Interviewer: The target is a cohesin domain-containing protein from Chloroflexota.

Target sequence: MQGTHFTVSYHTAGNLAANHSFIFKVPFDCQLIGVSAAASNASSGILDVGYTGALEAYVLNMDVGDSSVAAILDEPGDFVDDNFPHIAALTNIICTLDYDGAGGTAASDFTLVLTFTEG

Starting binder: SKEAKKAIKDYLKQGNTMYNPSFEFDGYTVTGASRIDVDDDDNYLYVLELTDKDGTIYDFFYLDGKWYDKNGNEIDDSDDLFKKLKKDFI

Folding the sequences together gives this model.
Amino acid sequence: MQGTHFTVSYHTAGNLAANHSFIFKVPFDCQLIGVSAAASNASSGILDVGYTGALEAYVLNMDVGDSSVAAILDEPGDFVDDNFPHIAALTNIICTLDYDGAGGTAASDFTLVLTFTEG
Amino acid sequence: SKEAKKAIKDYLKQGNTMYNPSFEFDGYTVTGASRIDVDDDDNYLYVLELTDKDGTIYDFFYLDGKWYDKNGNEIDDSDDLFKKLKKDFI
Repeated sequence: MQGTHFTVSYHTAGNLAANHSFIFKVPFDCQLIGVSAAASNASSGILDVGYTGALEAYVLNMDVGDSSVAAILDEPGDFVDDNFPHIAALTNIICTLDYDGAGGTAASDFTLVLTFTEG
Repeated sequence: SKEAKKAIKDYLKQGNTMYNPSFEFDGYTVTGASRIDVDDDDNYLYVLELTDKDGTIYDFFYLDGKWYDKNGNEIDDSDDLFKKLKKDFI
């Protein structure tokens, strides 16, 4: 049975002054089924999720939320190609935060959680 | 190296926390990987945290073709580990 969920999370404190990317390698075949993103402020931050060579392969231009309302992707239609992405073992996943949406309000105290199911 | 020292100092000041699945890499456990934009020309500070079998934690930084320690001092990259890290993460 391939029902095991696992999460990956990242947090960076304070006002951001540059784009940040968070990189991790999935140890086994999995499917991305959830993304939650929030800053402590009403920012213009935008998140992409993909892999080396295709940084937007799974999530394109997700607006991040704030301390009152986190942004959440949890349905197939929220992802690129309208499916929960299938991800092969040993893929380096790269999450890229455009911290200010190219000249908008910079994100502060950013938190990201990704939820996967094995298989 | 002045650019590297500044970028590394700025990164360490930021206070980052990561929870992810650890994985084996060349006899180490990789416990963290990220990269930070340092300019508009797709130039990144790569940050890698590795733990050896004895529990010793190593922080490696890569910028513009060179590897650095957490104090911004250049590391001798002749060890095959750095070629493998570059291939897999850079």

All structures here are computed, and every verdict on binding comes from assessing those models rather than from measurement.

How does the first mutant, F23Y with R35Q, fare?

Designer: It scores below the starting design, which remains the incumbent. In that design, binder Phe23 rests against target Lys25, while binder Arg35 pairs backbones with target Ser21 and leans on target Ser21 and Ile23. The mutant cannot be placed reliably on the target, so its contacts are unknown.

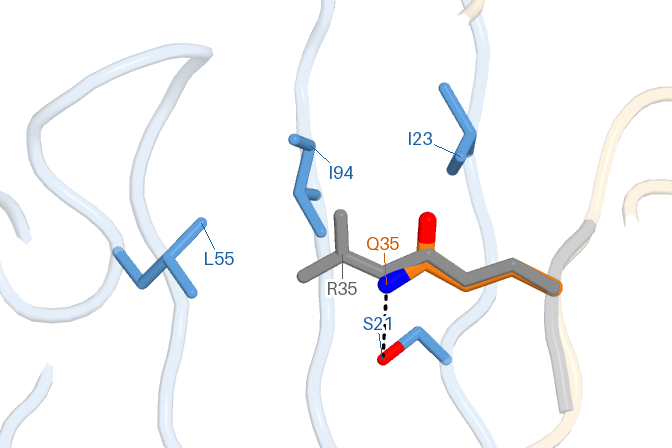
R35Q near target Ser21, Ile23, Leu55 and Ile94, with the old side chain gray, the new one orange and the target's residues blue. Throughout, dashed lines are the polar contacts of just the one model drawn; the discussion ignores those that don't recur across predictions.

Interviewer: What about G15N, N20K, D37E and D88H together?

Designer: Predicted binding is far weaker, with no dependable model of the complex. Binder Asn20 ordinarily lies against target Val8 and Phe24, a hydrophobic setting that may suit lysine poorly. Binder Asp37 hydrogen-bonds to target Asn19, and binder Asp88 forms a salt bridge with target Lys25. No single replacement can be blamed.

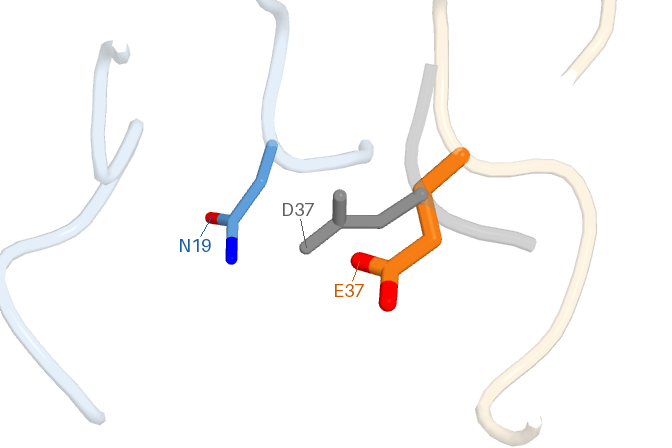
D37E beside target Asn19.

Interviewer: And Q14N, N16Q, Y19F and D88I?

Designer: That mutant scores far below the incumbent, and its position is uncertain. Binder Gln14 normally hydrogen-bonds to the backbone of target Ala13, and binder Asn16 to target Tyr10 and Thr12. Altering side-chain length could spoil those bonds, and isoleucine cannot keep the salt bridge to target Lys25.

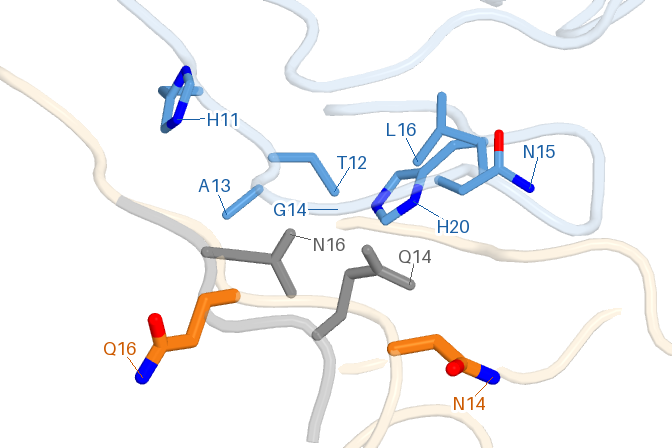
N16Q and Q14N near target His11, Thr12, Ala13 and His20.

Interviewer: Suppose the replacements are Q14S, T17Y, R35I and I36V.

Designer: They are expected to hurt greatly. In the incumbent, binder Thr17 and Arg35 pair backbones with target His11 and Ser21, and binder Ile36 touches target His20. No trustworthy arrangement emerges to show which change matters.

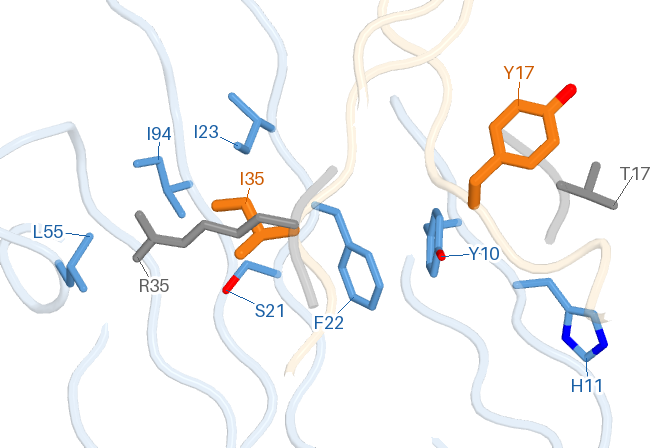
R35I and T17Y, overlaid on the earlier design's pose, near target Tyr10, His11, Ser21 and Ile23.

Interviewer: What does F23Q do by itself?

Designer: It scores about level with the incumbent and is not kept. Binder Gln23 lies against target Lys25 as the phenylalanine does, although binder Tyr46 loses contact with target Ile23. An aromatic ring seems dispensable here in this pose.

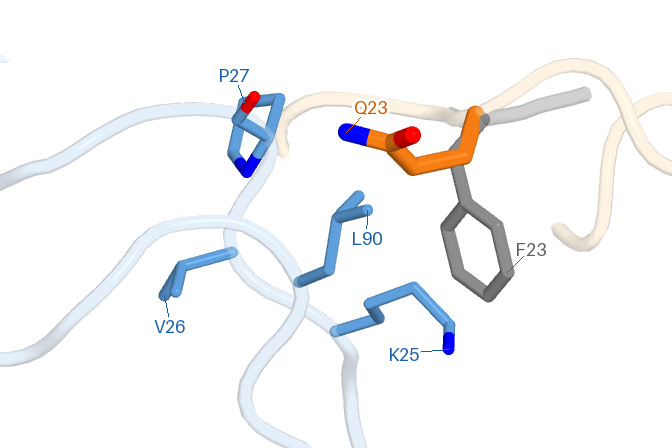
F23Q beside target Lys25, Val26, Pro27 and Leu90.

Interviewer: And Y19H?

Designer: Predicted binding is essentially unchanged, so Tyr19 stays in the binder. Tyrosine and histidine both pair with the backbone of target Ser9. Such a bond uses main-chain atoms, which probably explains why either ring serves.

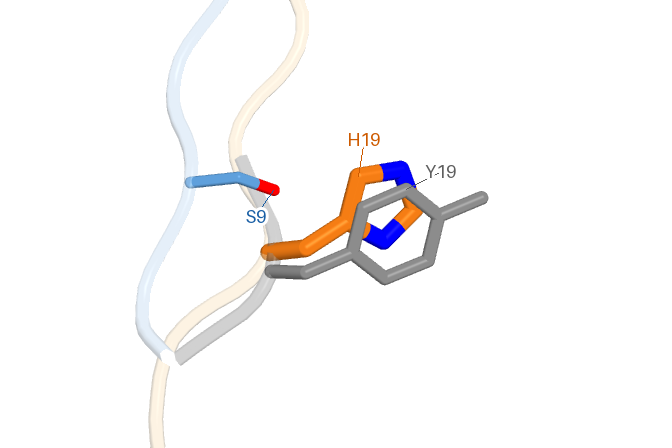
Y19H beside target Ser9.

Interviewer: How does G15Y compare?

Designer: It is expected to be a much weaker binder, with no reliable placement. Binder Gly15 sits in a loop and only grazes target His11, Thr12 and Ala13. Glycine permits backbone angles that other residues disfavor, so the loop may depend on it.

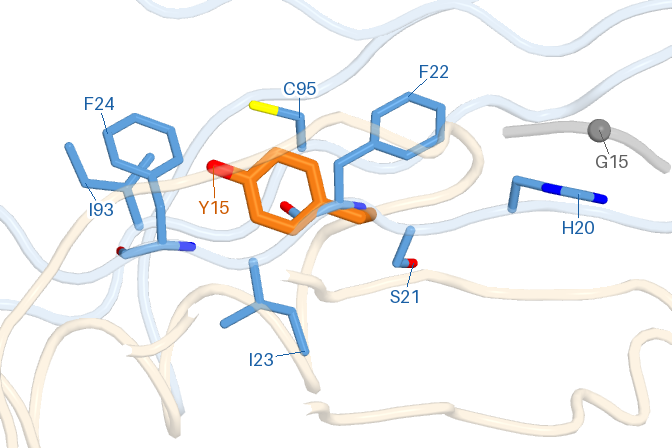
G15Y, overlaid on the earlier design's pose, with target His20, Ser21, Phe22, Ile23 and Phe24.

Interviewer: What happens with P21T and R35Q?

Designer: The pair scores below the incumbent. Binder Pro21 normally nestles against target Phe6, Val8 and Pro27, but the model is too uncertain to say what threonine does there. R35Q appears in the first mutant too, though neither tests it alone.

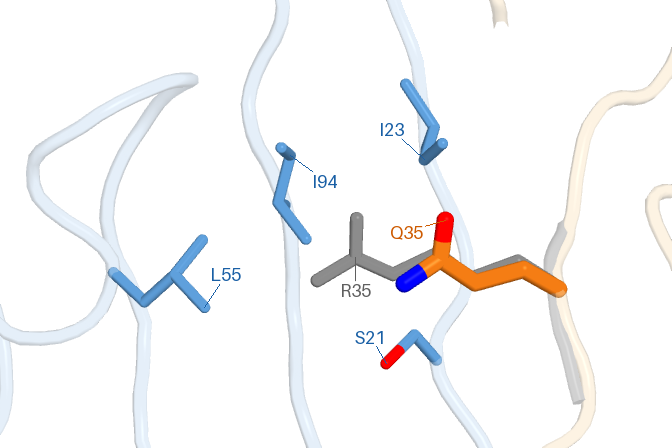
R35Q near target Ser21, Ile23, Leu55 and Ile94.

Interviewer: And R35M with D88N?

Designer: They are expected to reduce affinity sharply. Methionine keeps a long side chain at binder position 35 without the charge, while asparagine removes the charge that pairs with target Lys25. Lacking a credible complex, their effects cannot be separated.

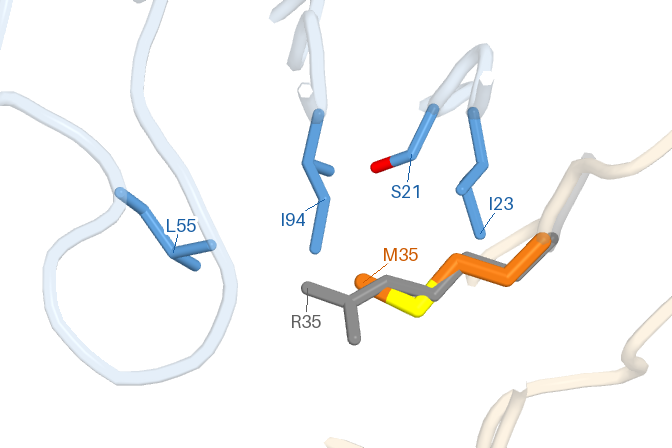
R35M, overlaid on the earlier design's pose, near target Ser21, Ile23, Leu55 and Ile94.

Interviewer: What about R35G alone?

Designer: It scores above the starting design and becomes the incumbent. The binder shifts, and its Gly35 pairs backbones with target Ile23, whereas the arginine pairs with target Ser21. Binder Phe23 gains contact with target Pro27 and Phe28, and binder Ile36 with target Tyr10. In exchange, binder Gln14 and Asn16 lose hydrogen bonds to target Ala13 and Tyr10, and binder Asn20 leaves target Val8. Removing the side chain plausibly lets the strands align in a better register.

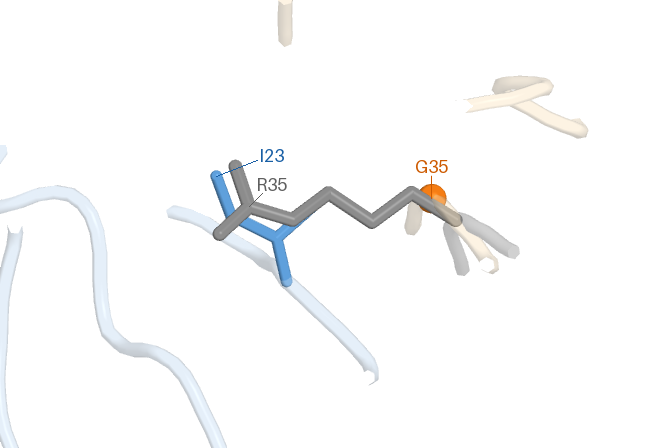
R35G beside target Ile23, with the old binder overlaid on the new pose.

Interviewer: On that background, how do N16D and F89M do?

Designer: Predicted binding is stronger, and both are carried forward. Binder Asn16 only skims the target, but Asp16 packs against target Tyr10 and Thr12 and hydrogen-bonds to both, whose hydroxyls suit a carboxylate. Binder Met89 lies against target Lys25, which the phenylalanine hardly reaches, and makes a backbone hydrogen bond to target Asn92. Other contacts rearrange too, and the credit cannot be divided.

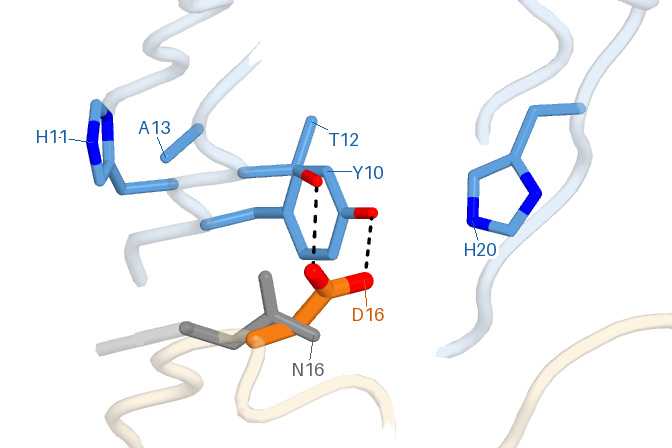
N16D near target Tyr10, His11, Thr12, Ala13 and His20.

Interviewer: What does S34A bring?

Designer: It is expected to hurt, so the serine stays. Binder Ser34 just brushes target Ile23, while alanine packs against target Phe22. Elsewhere, some contacts appear, but binder Met18, Pro21 and Phe23 lose theirs with target Phe24, Pro27 and Lys25, respectively. Those losses may outweigh the gains, though the contacts give no clear explanation.

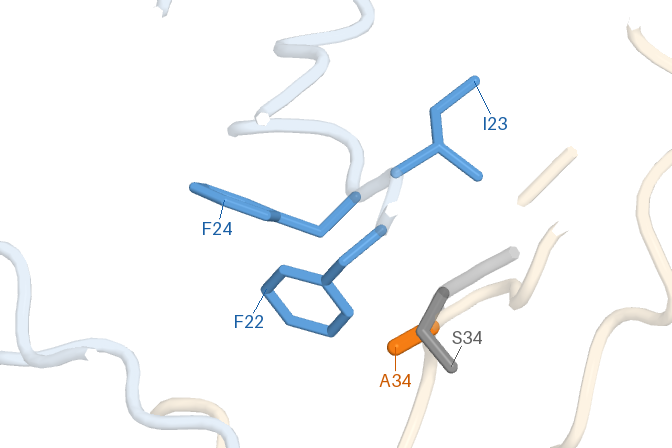
S34A beside target Phe22, Ile23 and Phe24.

Interviewer: Now take P21T, D37S, D88N and M89F.

Designer: This mutant scores above the incumbent and replaces it. Binder Thr21 keeps the proline's contact with target Phe6, gives up target Pro27, and hydrogen-bonds to target Thr7 through both backbone and side chain. Binder Ser37 retains the aspartate's pairing with target Ser21 but lets go of target His20. Binder Asn88 stays against target Leu90 while losing a backbone bond to target Lys25, and the restored Phe89 moves onto target Pro27. This comparison alone cannot apportion the gain.

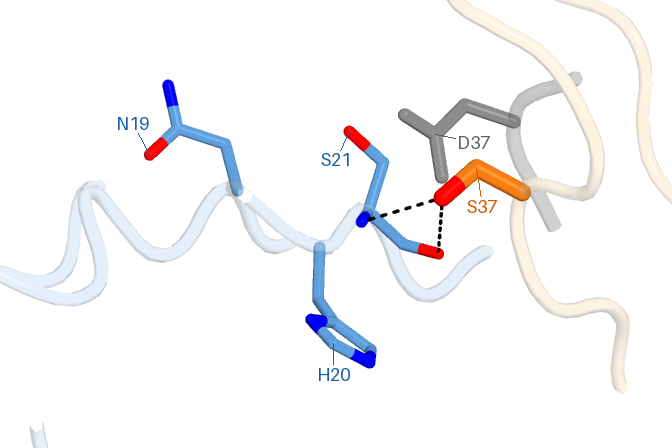
D37S beside target Asn19, His20 and Ser21.

Interviewer: What if T21P puts the proline back?

Designer: Predicted binding is much weaker. Proline still touches target Phe6, but the hydrogen bonds to target Thr7 vanish, and binder Asn20 leaves target Val8. Proline has neither a backbone NH nor a hydroxyl, so threonine probably earns its place by extending the strand pairing. That holds for this background, since P21T with R35Q scores below the starting design.

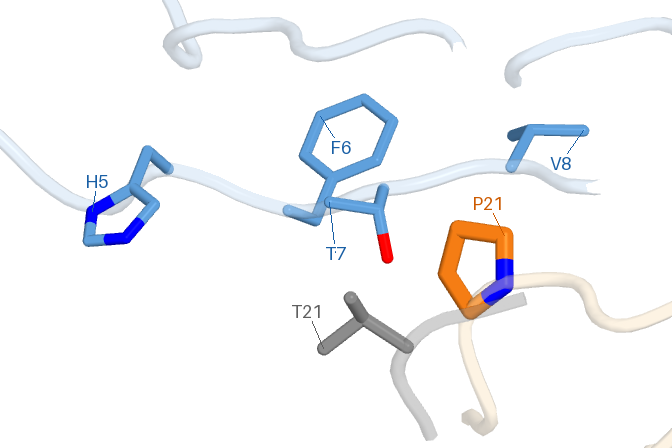
T21P beside target His5, Phe6, Thr7 and Val8.

Interviewer: How about D16K?

Designer: It scores below the incumbent. Binder Asp16 packs against target Tyr10 and Thr12 and hydrogen-bonds to the latter, whereas lysine makes only glancing contact with target Tyr10 and His11. Binder Gln14 also loses its bond to target Ala13. A short hydrogen-bond acceptor appears to fit better than a long, positive side chain.

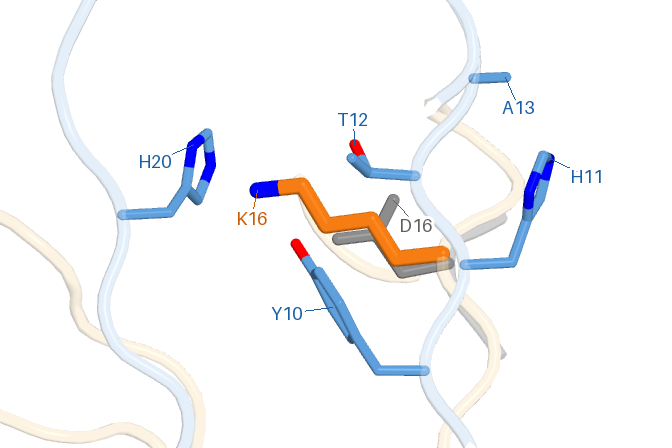
D16K near target Tyr10, His11, Thr12, Ala13 and His20.

Interviewer: And N88S with F89M?

Designer: Together they are expected to hurt badly, and the binder has no convincing placement. The incumbent's Asn88 and Phe89 cover target Leu90 and Pro27, contacts that may steady the end of this helix. Yet an earlier incumbent carries Met89, so methionine is not unsuitable in every setting.

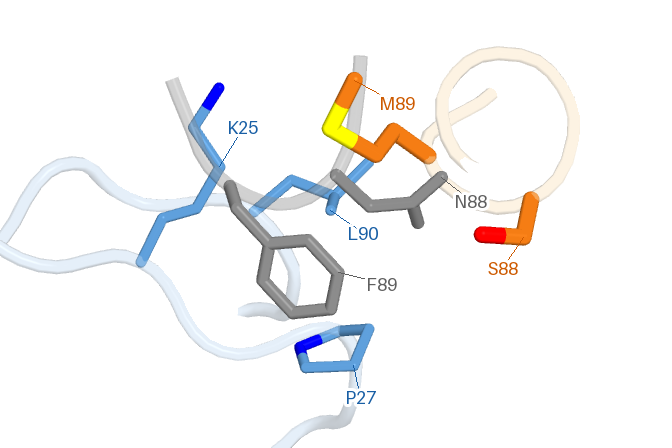
F89M and N88S, overlaid on the earlier design's pose, near target Lys25, Pro27 and Leu90.

Interviewer: What is the outcome for D16G?

Designer: The mutant is expected to be a far weaker binder. Glycine merely brushes target His11 and Thr12, giving up the aspartate's packing and hydrogen bond, and a new bond from binder Ser37 to target Ser21 does not compensate. Alongside D16K, this suggests that the aspartate side chain helps anchor the loop.

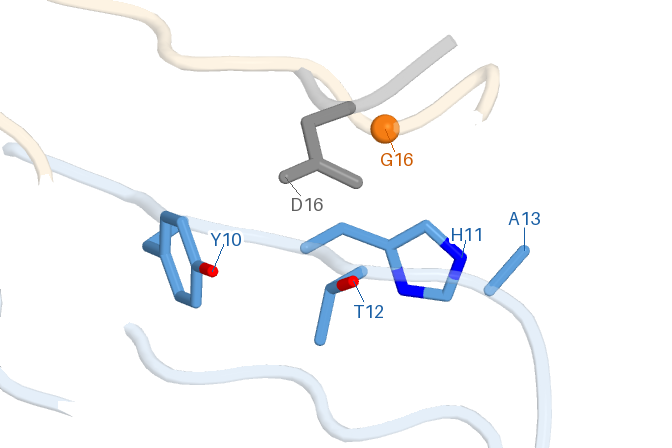
D16G near target Tyr10, His11, Thr12 and Ala13.

Interviewer: And Y44L?

Designer: It scores far below the incumbent. Binder Tyr44 spans target Ser21 and Ile23, while leucine reaches only the isoleucine. Binder Met18 also comes away from target Tyr10 and Phe22, and binder Gln14 loses its bond to target Ala13, despite new packing around target Val26 and Pro27. The broad ring may help seat the whole binder.

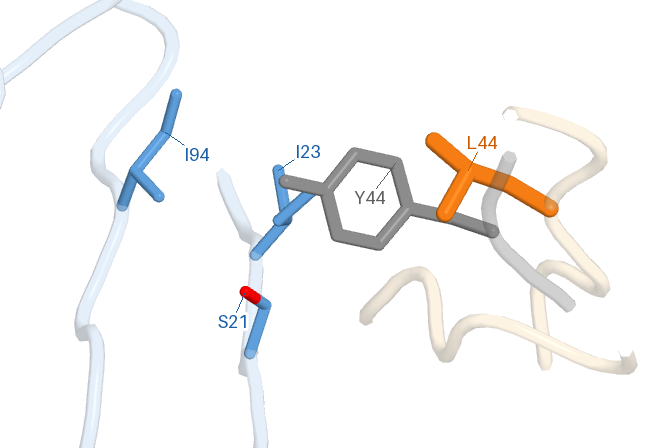
Y44L near target Ser21, Ile23 and Ile94.

Interviewer: What do T17Y and S37D do?

Designer: They are expected to reduce affinity, so the incumbent stands. Binder Tyr17 keeps the backbone pairing with target His11 and adds packing against it. Binder Asp37 keeps the bonds to target Ser21 and also touches target His20. Binder Asp16 loses its packing on target Tyr10, but new hydrogen bonds appear elsewhere, so the contacts do not readily explain the decline.

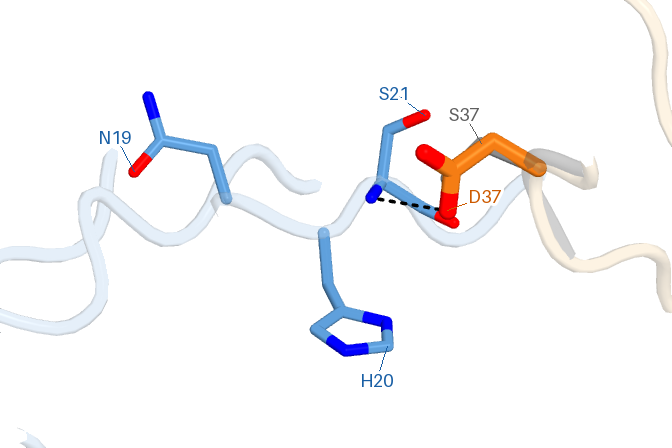
S37D beside target Asn19, His20 and Ser21.

Interviewer: Which design is best overall?

Designer: The one reached with P21T, D37S, D88N and M89F. It scores far above the start, and its interface is predicted with confidence. Its net replacements are N16D, P21T, R35G, D37S and D88N.

Final binder: SKEAKKAIKDYLKQGDTMYNTSFEFDGYTVTGASGISVDDDDNYLYVLELTDKDGTIYDFFYLDGKWYDKNGNEIDDSDDLFKKLKKNFI

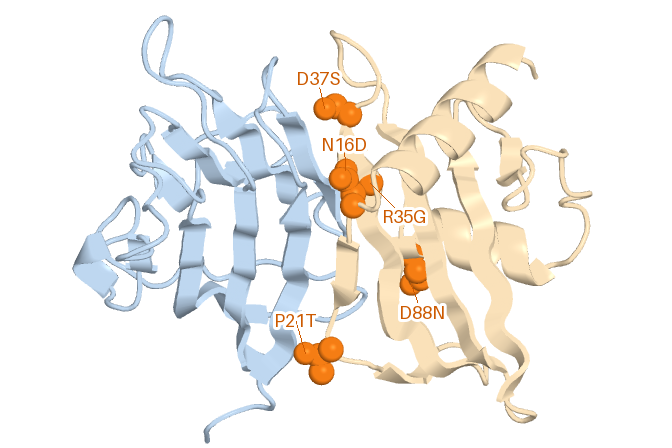
The final complex, with the target pale blue, the binder pale orange and side chains that differ from the start as orange spheres.

Interviewer: What does this target want from a binder?

Designer: The predictions favor backbone pairing along two target strands. Binder Thr17, Tyr19 and Thr21 pair with target His11, Ser9 and Thr7, while binder Gly35 and Ser37 pair with target Ile23 and Ser21. Between those strands, binder Met18 and Ile36 supply hydrophobic side chains to target Tyr10 and Phe22.

On the binder, the models prefer a short acceptor such as aspartate at 16, threonine at 21, glycine at 35 and a broad aromatic ring at 44, over target Ser21 and Ile23. Binder Asn88 and Phe89 cover target Leu90 and Pro27, though neither is tested alone. Binder positions 19 and 23 each tolerate a replacement, at least in the starting pose.

The predictions argue against tyrosine in place of binder Gly15, lysine or glycine at 16, alanine at 34, leucine at 44, and proline at 21 once that position can pair with target Thr7. They favor keeping the paired strands and their supporting side chains in place over simply adding contacts.